Side-Chain Swaps in an Antibody Against an Archaeal Sulfur Carrier

The starting design was an antibody Fv, modelled with both chains resting on the molybdopterin synthase sulfur carrier subunit from Archaea. All structures and binding outcomes here were computed, and none came from an experiment. Numbering runs sequentially along each chain.

Target sequence: MRVRIRYFGRFAVEIGKFSEEIEIPDNSRVRDLIRILSERYPSLKDEVIEVSMNGNYVDDDSPINREISIFPPISGG

Starting design: VH: QVQLVESGGGLVKPGGSLRLSCAASGFTGKPSLMNWVRQAPGKGLEWVGRILTTDNSVTTDHAAPVKGRFAISRDDSENTLYLQMNSLKTEDTAVYYCTTLQGKDDGDYVDGFSVWGQGTMVTVSS VL: DIQMTQSPSSLSASVGDRVTITCRAGQSIVHELNWYQQKPGKAPKLLIYAARFLQSGVPSRFSGSGSGTDFTLTISSLQREDFATYYCQQMVEYTSFGGGTKVEIK

The two are predicted to dock like this:
């Protein structure tokens, strides 16, 4: 399946792009995508990554749809 | 003490061109992501565009009202941001700010525009 | 483009009042909303990022709340230095600002 990934905050800077499309296995879960991206981009390795789909936060077990947004963890109080 | 300073504003006739500069100083690393925001007199804030520079790529994006007329660039030293404005219209009259996400302790980013210049005024009038 | 609708456009308040400003996004922006304060002749100042986190040096009387499409900036006890214009900003589809809320002294 083809998925568009959007990178927010410092992830866009560290990766050097605001979005990309990649091909991933059908029936992939959020955790599978995070593993794939962490293998591609060393800056994501060992990061806490927040994920949203359709404007809502999703957990690691969520099925992937056509577009995913990833965010760094929000620091502060 | 990080600082952004805009310059190059002035009076220009419709159809004319003007180039704005934004000098960045006090950053330990060069800010990779820089933005232009404008504000017409008595009006709200309007995003103009951005540039993302990495070792391997440069990406620019522009707001629809200025796409094709304005161009954002950086010099090779990467300490100065530029906004080239062509085919200027009276509705481009505004104070122009440069701004970045890179925070007061440089190298730290917040998900918001944490550093701003004081702006430079562009007046487009016959 | 994500339309940002800010209300009210202006309000009058006295020192010590609780002030509430709202911002509505035309589609869900999750928590990617910032608040700025701007005084006449000055650049905007970041107050709140990611809907609810105070930027360094911002007084605790400022707070932000909301997610998805509906967001609120609250000033719990208005001070004289808080008379300014406030803007919300979405950071999901490039970026865009709300129309602003001018807070004036009554």
């Amino acid at each position: 399946m083809r998925v568009r990934i959007r990178y927010f905050g410092r992830f866009a800077v560290e990766i050097g792009k605001f979005s990309e499309e990649i091909e991933i296995p059908d029936n992939s879960r959020v955790r599978d995508l995070i593993r794939i991206l962490s293998e591609r981009y060393p800056s994501l390795k060992d990061e806490v990554i927040e994920v949203s789909m359709n404007g809502n936060y999703v957990d690691d077990d969520s099925p992937i749809n056509r577009e995913i947004s990833i965010f760094p963890p929000i620091s502060g109080g | 003490q990080v600082q952004l300073v805009e310059s190059g504003g002035g009076l220009v006739k419709p159809g004319g061109s003007l180039r704005l500069s934004c000098a960045a100083s006090g950053f330990t690393g060069k800010p990779s992501l820089m933005n232009w925001v404008r504000q017409a007199p008595g009006k709200g804030l309007e995003w103009v565009g951005r540039i993302l520079t990495t070792d391997n790529s440069v990406t620019t994006d522009h707001a629809a009202p200025v796409k094709g007329r304005f161009a954002i660039s950086r010099d090779d030293s990467e300490n100065t941001l530029y906004l080239q404005m062509n085919s200027l219209k009276t509705e481009d009259t505004a104070v122009y700010y440069c701004t970045t996400l890179q925070g007061k302790d440089d190298g730290d980013y917040v998900d918001g525009f944490s550093v701003w210049g004081q702006g430079t005024m562009v007046t487009v009038s016959s | 483009d994500i339309q940002m609708t800010q209300s009210p456009s202006s309000l009058s308040a006295s020192v010590g009042d609780r002030v509430t400003i709202t911002c509505r996004a035309g589609q869900s922006i999750v928590h990617e909303l910032n608040w700025y304060q701007q005084k006449p002749g000055k650049a905007p100042k970041l107050l709140i990022y990611a809907a609810r986190f105070l930027q360094s040096g911002v007084p605790s009387r400022f707070s932000g709340s909301g997610s998805g499409t509906d967001f609120t900036l609250t000033i719990s006890s208005l001070q004289r230095e808080d008379f300014a214009t406030y803007y919300c900003q979405q950071m999901v589809e490039y970026t865009s600002f709300g129309g602003g809320t001018k807070v004036e002294i009554k």

Heavy-chain Leu33, Arg50, Leu52 and Thr59 gathered around target Phe18, while heavy-chain Tyr109 lay against the target's helical Arg10 and Val13. Light-chain CDR-L1 covered target Gly55, Tyr57 and Phe71, CDR-L2 met the target's tail around Ile74, and CDR-L3 reached the target's strand residues Arg6 and Phe8. Each variant was built on the running best and compared with it.

Think of heavy-chain R50F+L52R as a large downgrade to predicted binding. Both original CDR-H2 residues had touched target Phe18, and the leucine also met target Val13 and Gly16. The variant could not be placed reliably. A charge may have suited that greasy patch poorly, but the two swaps were not separated.

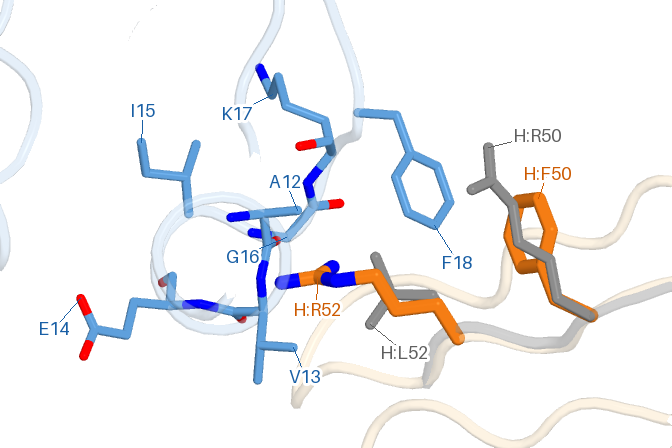
Heavy-chain R50F+L52R laid onto the earlier pose near target Val13, Gly16 and Phe18, with old side chains gray, new ones orange and target residues blue. Dashes in these pictures mark polar contacts in a single prediction; some don't hold up in repeat predictions, and the text doesn't count them.

With light-chain Y49D, modelled binding came out weaker than for the running best. This framework tyrosine had rested on target Ile74 and hydrogen-bonded to the backbone of target Ser75. No dependable pose emerged with aspartate, which was perhaps too short and polar to replace the ring.

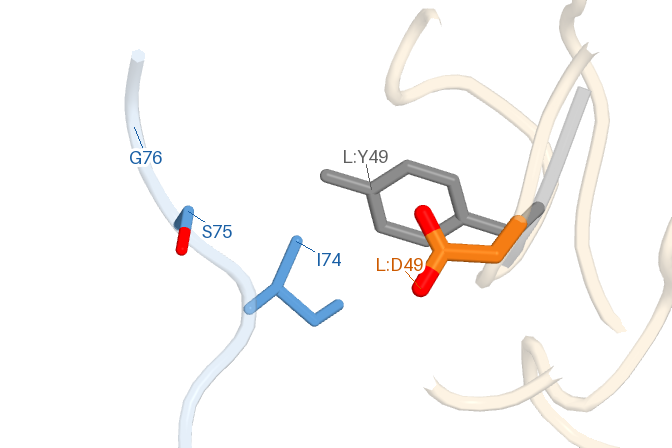
Light-chain Y49D beside target Ile74, Ser75 and Gly76.

Predicted affinity for the heavy-chain T54K variant went up. In CDR-H2, threonine had only grazed target Val13 and Gly16, whereas lysine lay against Gly16 and hydrogen-bonded to the backbone of target Glu14. Its longer reach probably let it engage the end of the helix. This variant became the running best.

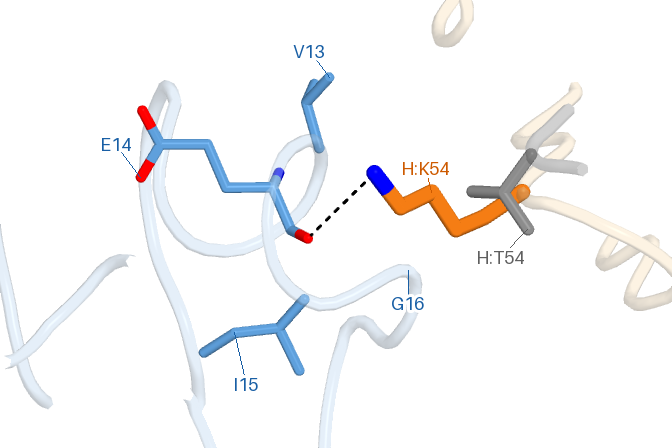
Heavy-chain T54K beside target Val13 through Gly16.

Think of light-chain H31R+F53N as neutral for predicted binding. In CDR-L1, arginine kept the histidine's contact with target Tyr57, hydrogen-bonded to it, touched target Ile74 and formed a salt bridge with target Glu50. In CDR-L2, asparagine kept the phenylalanine's contact with target Ile74 but lost Ser75. The added bonds brought no net gain, and the pair was set aside.

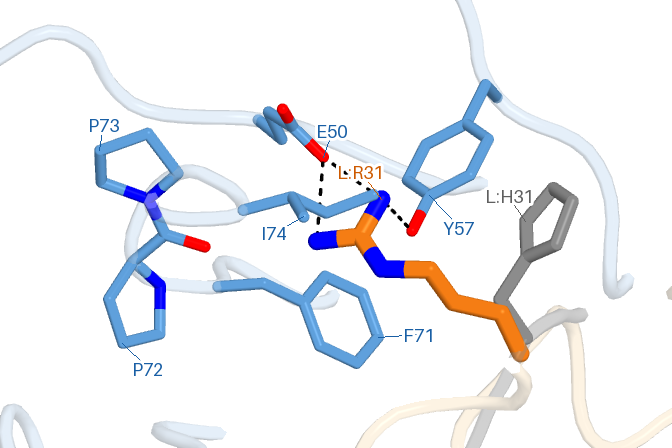
Light-chain H31R among target Glu50, Tyr57 and Ile74.

With heavy-chain D108T, computed binding came out weaker. Neither side chain at this CDR-H3 position held a lasting contact, yet heavy-chain Leu33 lost target Phe18 and heavy-chain Tyr109 lost target Val13. The aspartate may have helped indirectly by shaping its loop, and it stayed.

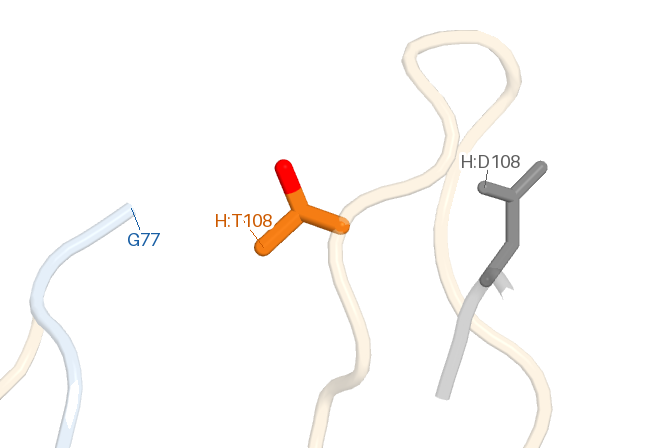
Heavy-chain D108T with target Gly77, the old binder laid onto the new pose.

Predicted affinity for light-chain F53N alone went up, giving a new running best. Phenylalanine had pressed against target Ile74 and Ser75, which asparagine merely brushed. Elsewhere, light-chain Val30 and His31 gained target Phe71, and heavy-chain Asp111 gained target Gly9. Removing the ring may have let the antibody settle better, and the result suggested that H31R had earlier cancelled this benefit.

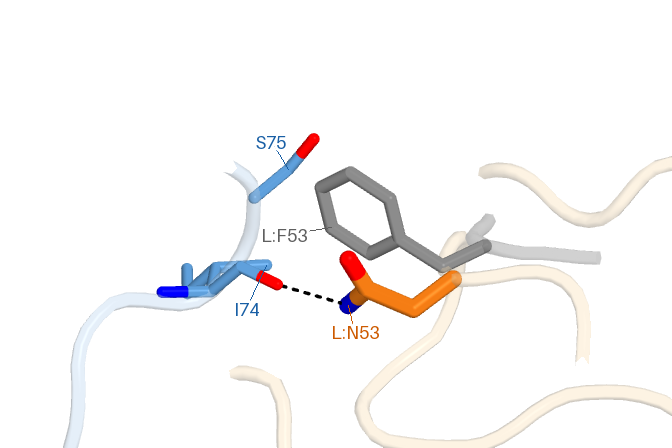
Light-chain F53N beside target Ile74 and Ser75.

Think of heavy-chain D111E as a neutral swap for modelled binding. Both acids rested on target Gly9 from CDR-H3, so the extra length apparently mattered little. Light-chain Asn53 gained hydrogen bonds to target Ser75 without improving the outcome, and the aspartate was kept.

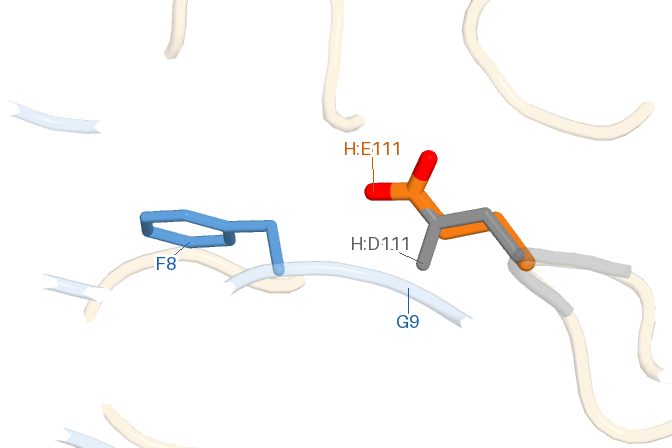
Heavy-chain D111E beside target Phe8 and Gly9.

With light-chain E32W, predicted binding came out far weaker than for the running best. Tryptophan touched target Phe8 and Phe71, as glutamate had. Along the same CDR-L1 loop, however, Ser28 lost its hydrogen bond and packing with target Gly55, and Val30 lost Phe71. Although aromatic neighbors often suit a ring, this bulky one probably displaced the loop.

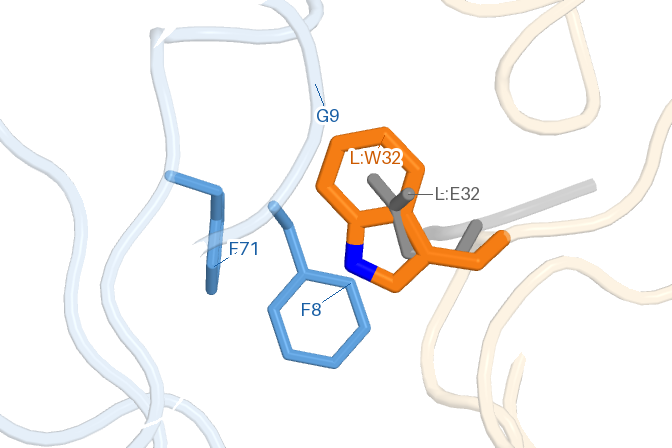
Light-chain E32W beside target Phe8, Gly9 and Phe71.

Predicted affinity for the light-chain V92F+T95S variant went up, and both CDR-L3 swaps were carried forward. Like valine, phenylalanine made a backbone hydrogen bond to target Arg6 and lay against target Phe8. Position 95 had no persistent contact before or after. A broader surface against Phe8 was a plausible cause, but neither swap was tried alone.

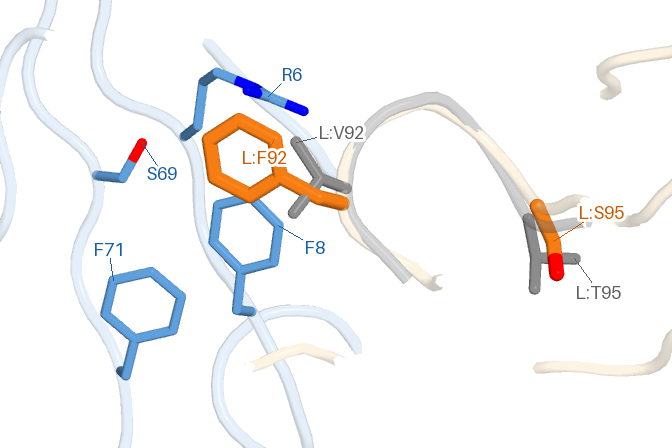
Light-chain V92F+T95S with target Arg6, Phe8, Ser69 and Phe71.

Think of light-chain R52M+F92D as a downgrade to computed binding. In CDR-L2, methionine preserved the arginine's contact with target Ile74. Aspartate kept the backbone bond to target Arg6 and added a salt bridge to it, but gave up target Phe8. Trading nonpolar packing for a charge pair may have been costly, though the methionine could also have contributed.

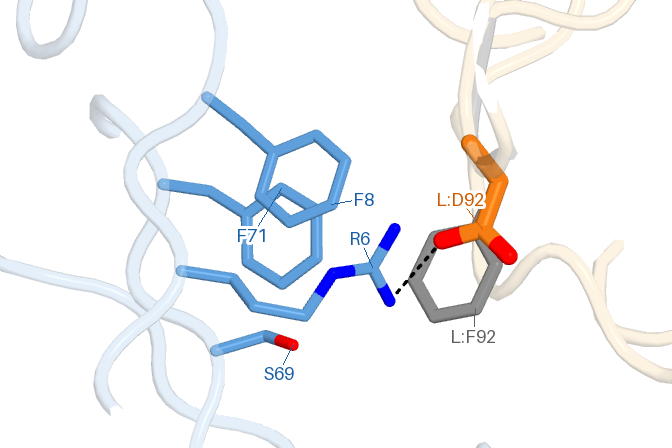
Light-chain F92D beside target Arg6 and Phe8.

With heavy-chain R50Y, modelled binding came out weaker. Tyrosine met target Phe18 as arginine had, but heavy-chain Thr59 lost its contact with that ring. The flexible arginine probably shared the space around Phe18 more easily than a rigid aromatic could.

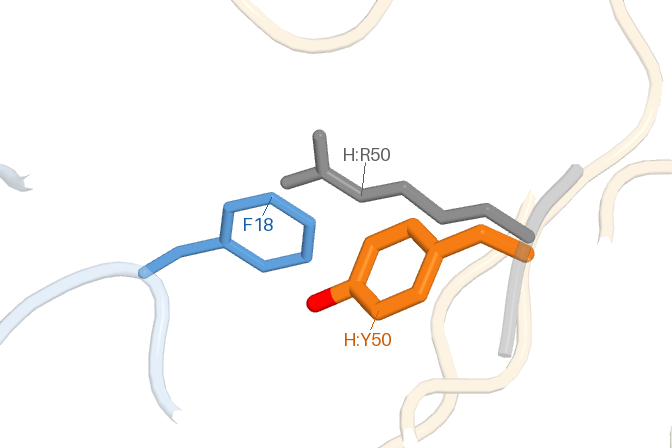
Heavy-chain R50Y beside target Phe18.

Predicted affinity for heavy-chain R50Y + light-chain F92Y went down. Heavy-chain Tyr50 again touched target Phe18 while heavy-chain Thr59 lost it. Light-chain Tyr92 reproduced the phenylalanine's contacts with target Arg6 and Phe8. Since R50Y was already unfavorable alone, the added hydroxyl at position 92 could be judged only as failing to rescue it.

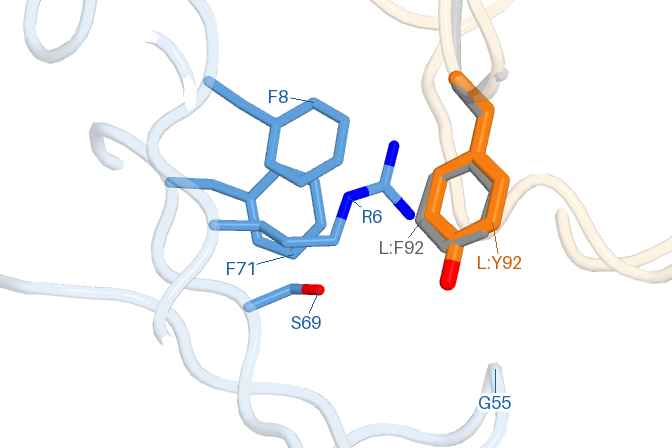
Light-chain F92Y with target Arg6, Phe8 and Phe71.

Think of light-chain V30I+Y49L as a downgrade to expected binding. Isoleucine kept target Ser52, Gly55 and Tyr57 but exchanged Phe71 for Asn56. Leucine lost the tyrosine's faint touch on target Gly77. Elsewhere in the light chain, His31 lost target Phe71, Phe92 gained it, and Ala50 gained target Ile74. These mixed shifts did not single out a cause.

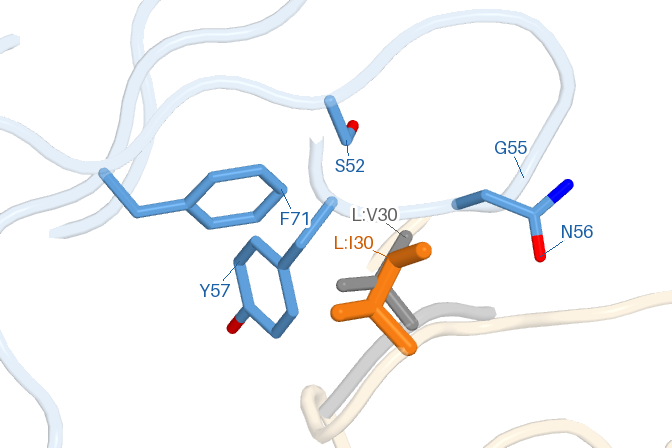
Light-chain V30I among target Ser52, Gly55, Asn56, Tyr57 and Phe71.

With heavy-chain Y109K + light-chain E32D, predicted binding came out weaker. The tyrosine had covered target Gly9, Arg10 and Val13, while lysine kept only Arg10 and formed a salt bridge with target Glu14. The shorter aspartate scarcely reached target Phe8 and Phe71, and light-chain Asn53 lost a hydrogen bond to the backbone of target Ile74. These losses probably outweighed the gains, which included a bond from heavy-chain Asp111 to the backbone of target Arg10.

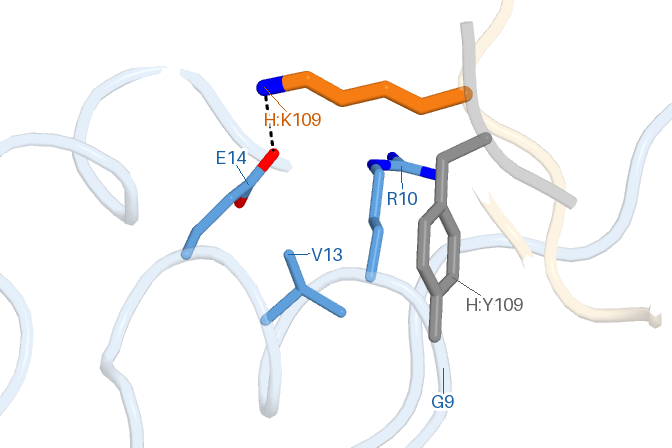
Heavy-chain Y109K beside target Gly9, Arg10, Val13 and Glu14.

Predicted affinity for the light-chain N53D variant stayed about the same. Asparagine had hydrogen-bonded to the backbone of target Ile74, whereas aspartate, which lacks the amide donor, leaned on target Ser75. Either small polar residue seemed acceptable, and asparagine was retained.

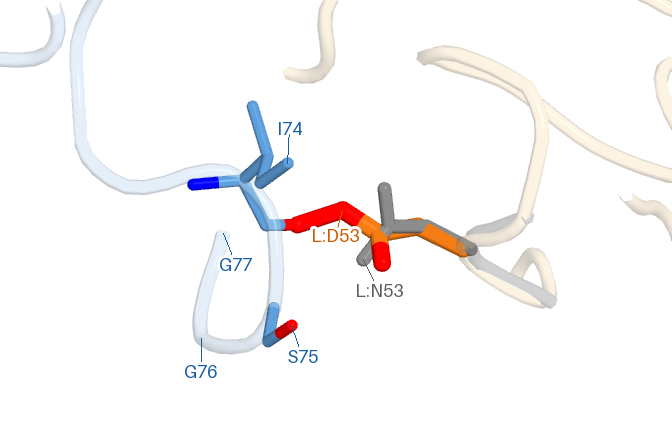
Light-chain N53D beside target Ile74 through Gly77.

Think of heavy-chain Q102W + light-chain H31K as a downgrade to modelled binding. In CDR-H3, glutamine had skimmed target Val13, and tryptophan found no stable partner. Lysine kept the histidine's packing against target Tyr57, Phe71 and Ile74 but lost the hydrogen bond to Tyr57. Light-chain Val30 also lost target Ser52, and light-chain Asn53 its bond to Ile74. A looser light-chain fit was one possible cause, though the swaps were not separated.

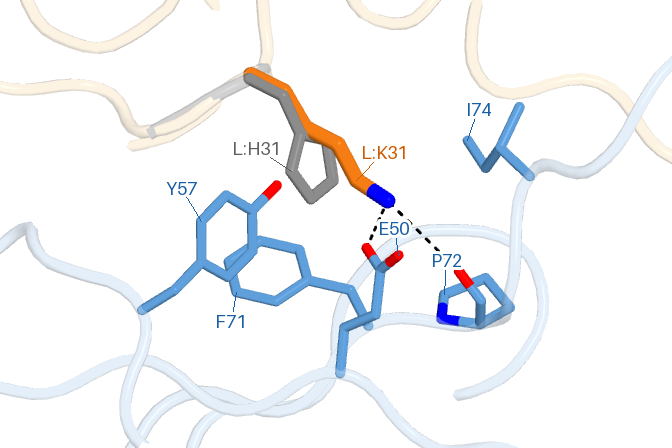
Light-chain H31K among target Tyr57, Phe71 and Ile74.

With heavy-chain S57T, computed binding came out about equal to the running best. Both side chains only brushed target Gly16 from CDR-H2, so the extra methyl group apparently had little to meet. The serine stayed.

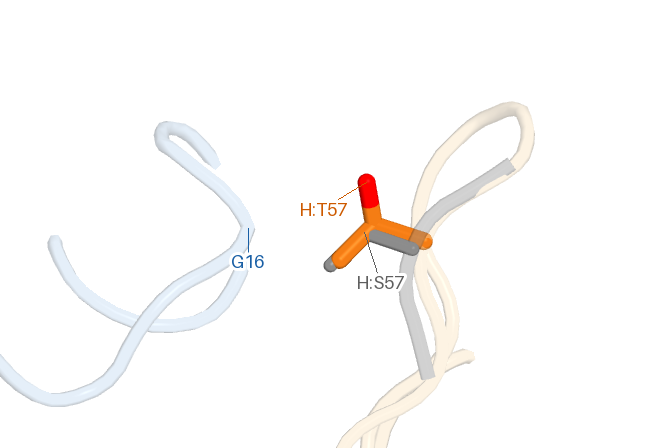
Heavy-chain S57T beside target Gly16.

The best design overall carried heavy-chain T54K and light-chain F53N+V92F+T95S. Its predicted binding was far stronger than that of the starting design, and its interface was modelled with confidence.

Final design: VH: QVQLVESGGGLVKPGGSLRLSCAASGFTGKPSLMNWVRQAPGKGLEWVGRILTKDNSVTTDHAAPVKGRFAISRDDSENTLYLQMNSLKTEDTAVYYCTTLQGKDDGDYVDGFSVWGQGTMVTVSS VL: DIQMTQSPSSLSASVGDRVTITCRAGQSIVHELNWYQQKPGKAPKLLIYAARNLQSGVPSRFSGSGSGTDFTLTISSLQREDFATYYCQQMFEYSSFGGGTKVEIK

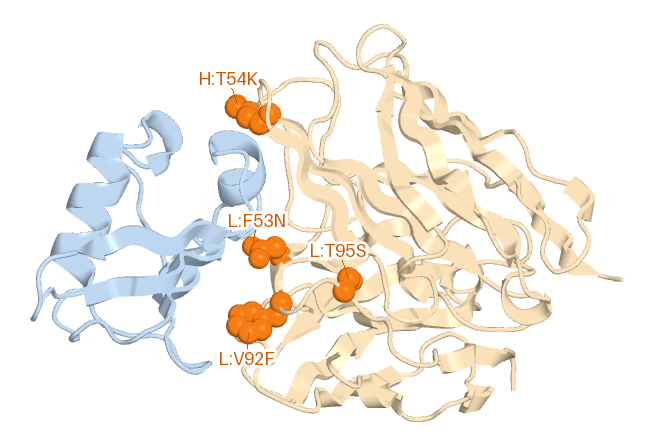
The final complex, with the target pale blue, the binder pale orange and side chains that differ from the start as orange spheres.

On the heavy chain, the predictions favored keeping Leu33, Arg50, Leu52 and Thr59 around target Phe18, with arginine preferred to an aromatic at position 50. They favored a long lysine at 54 to reach the backbone of target Glu14. The favored designs also kept Tyr109 across the target's helix, either acid at 111, and Asp108 despite its lack of steady contact.

On the light chain, the predictions favored Ser28, Val30, His31 and Glu32 over the target surface formed by Gly55, Tyr57, Phe71 and Phe8, and a small polar residue at 53 beside target Ile74. On the evidence of paired swaps, they favored phenylalanine at 92 against target Phe8, next to the salt bridge from light-chain Glu93 to target Arg6. They argued against tryptophan at 32 and aspartate at 49 and, on either chain, against variants that gave up nonpolar packing to gain a salt bridge.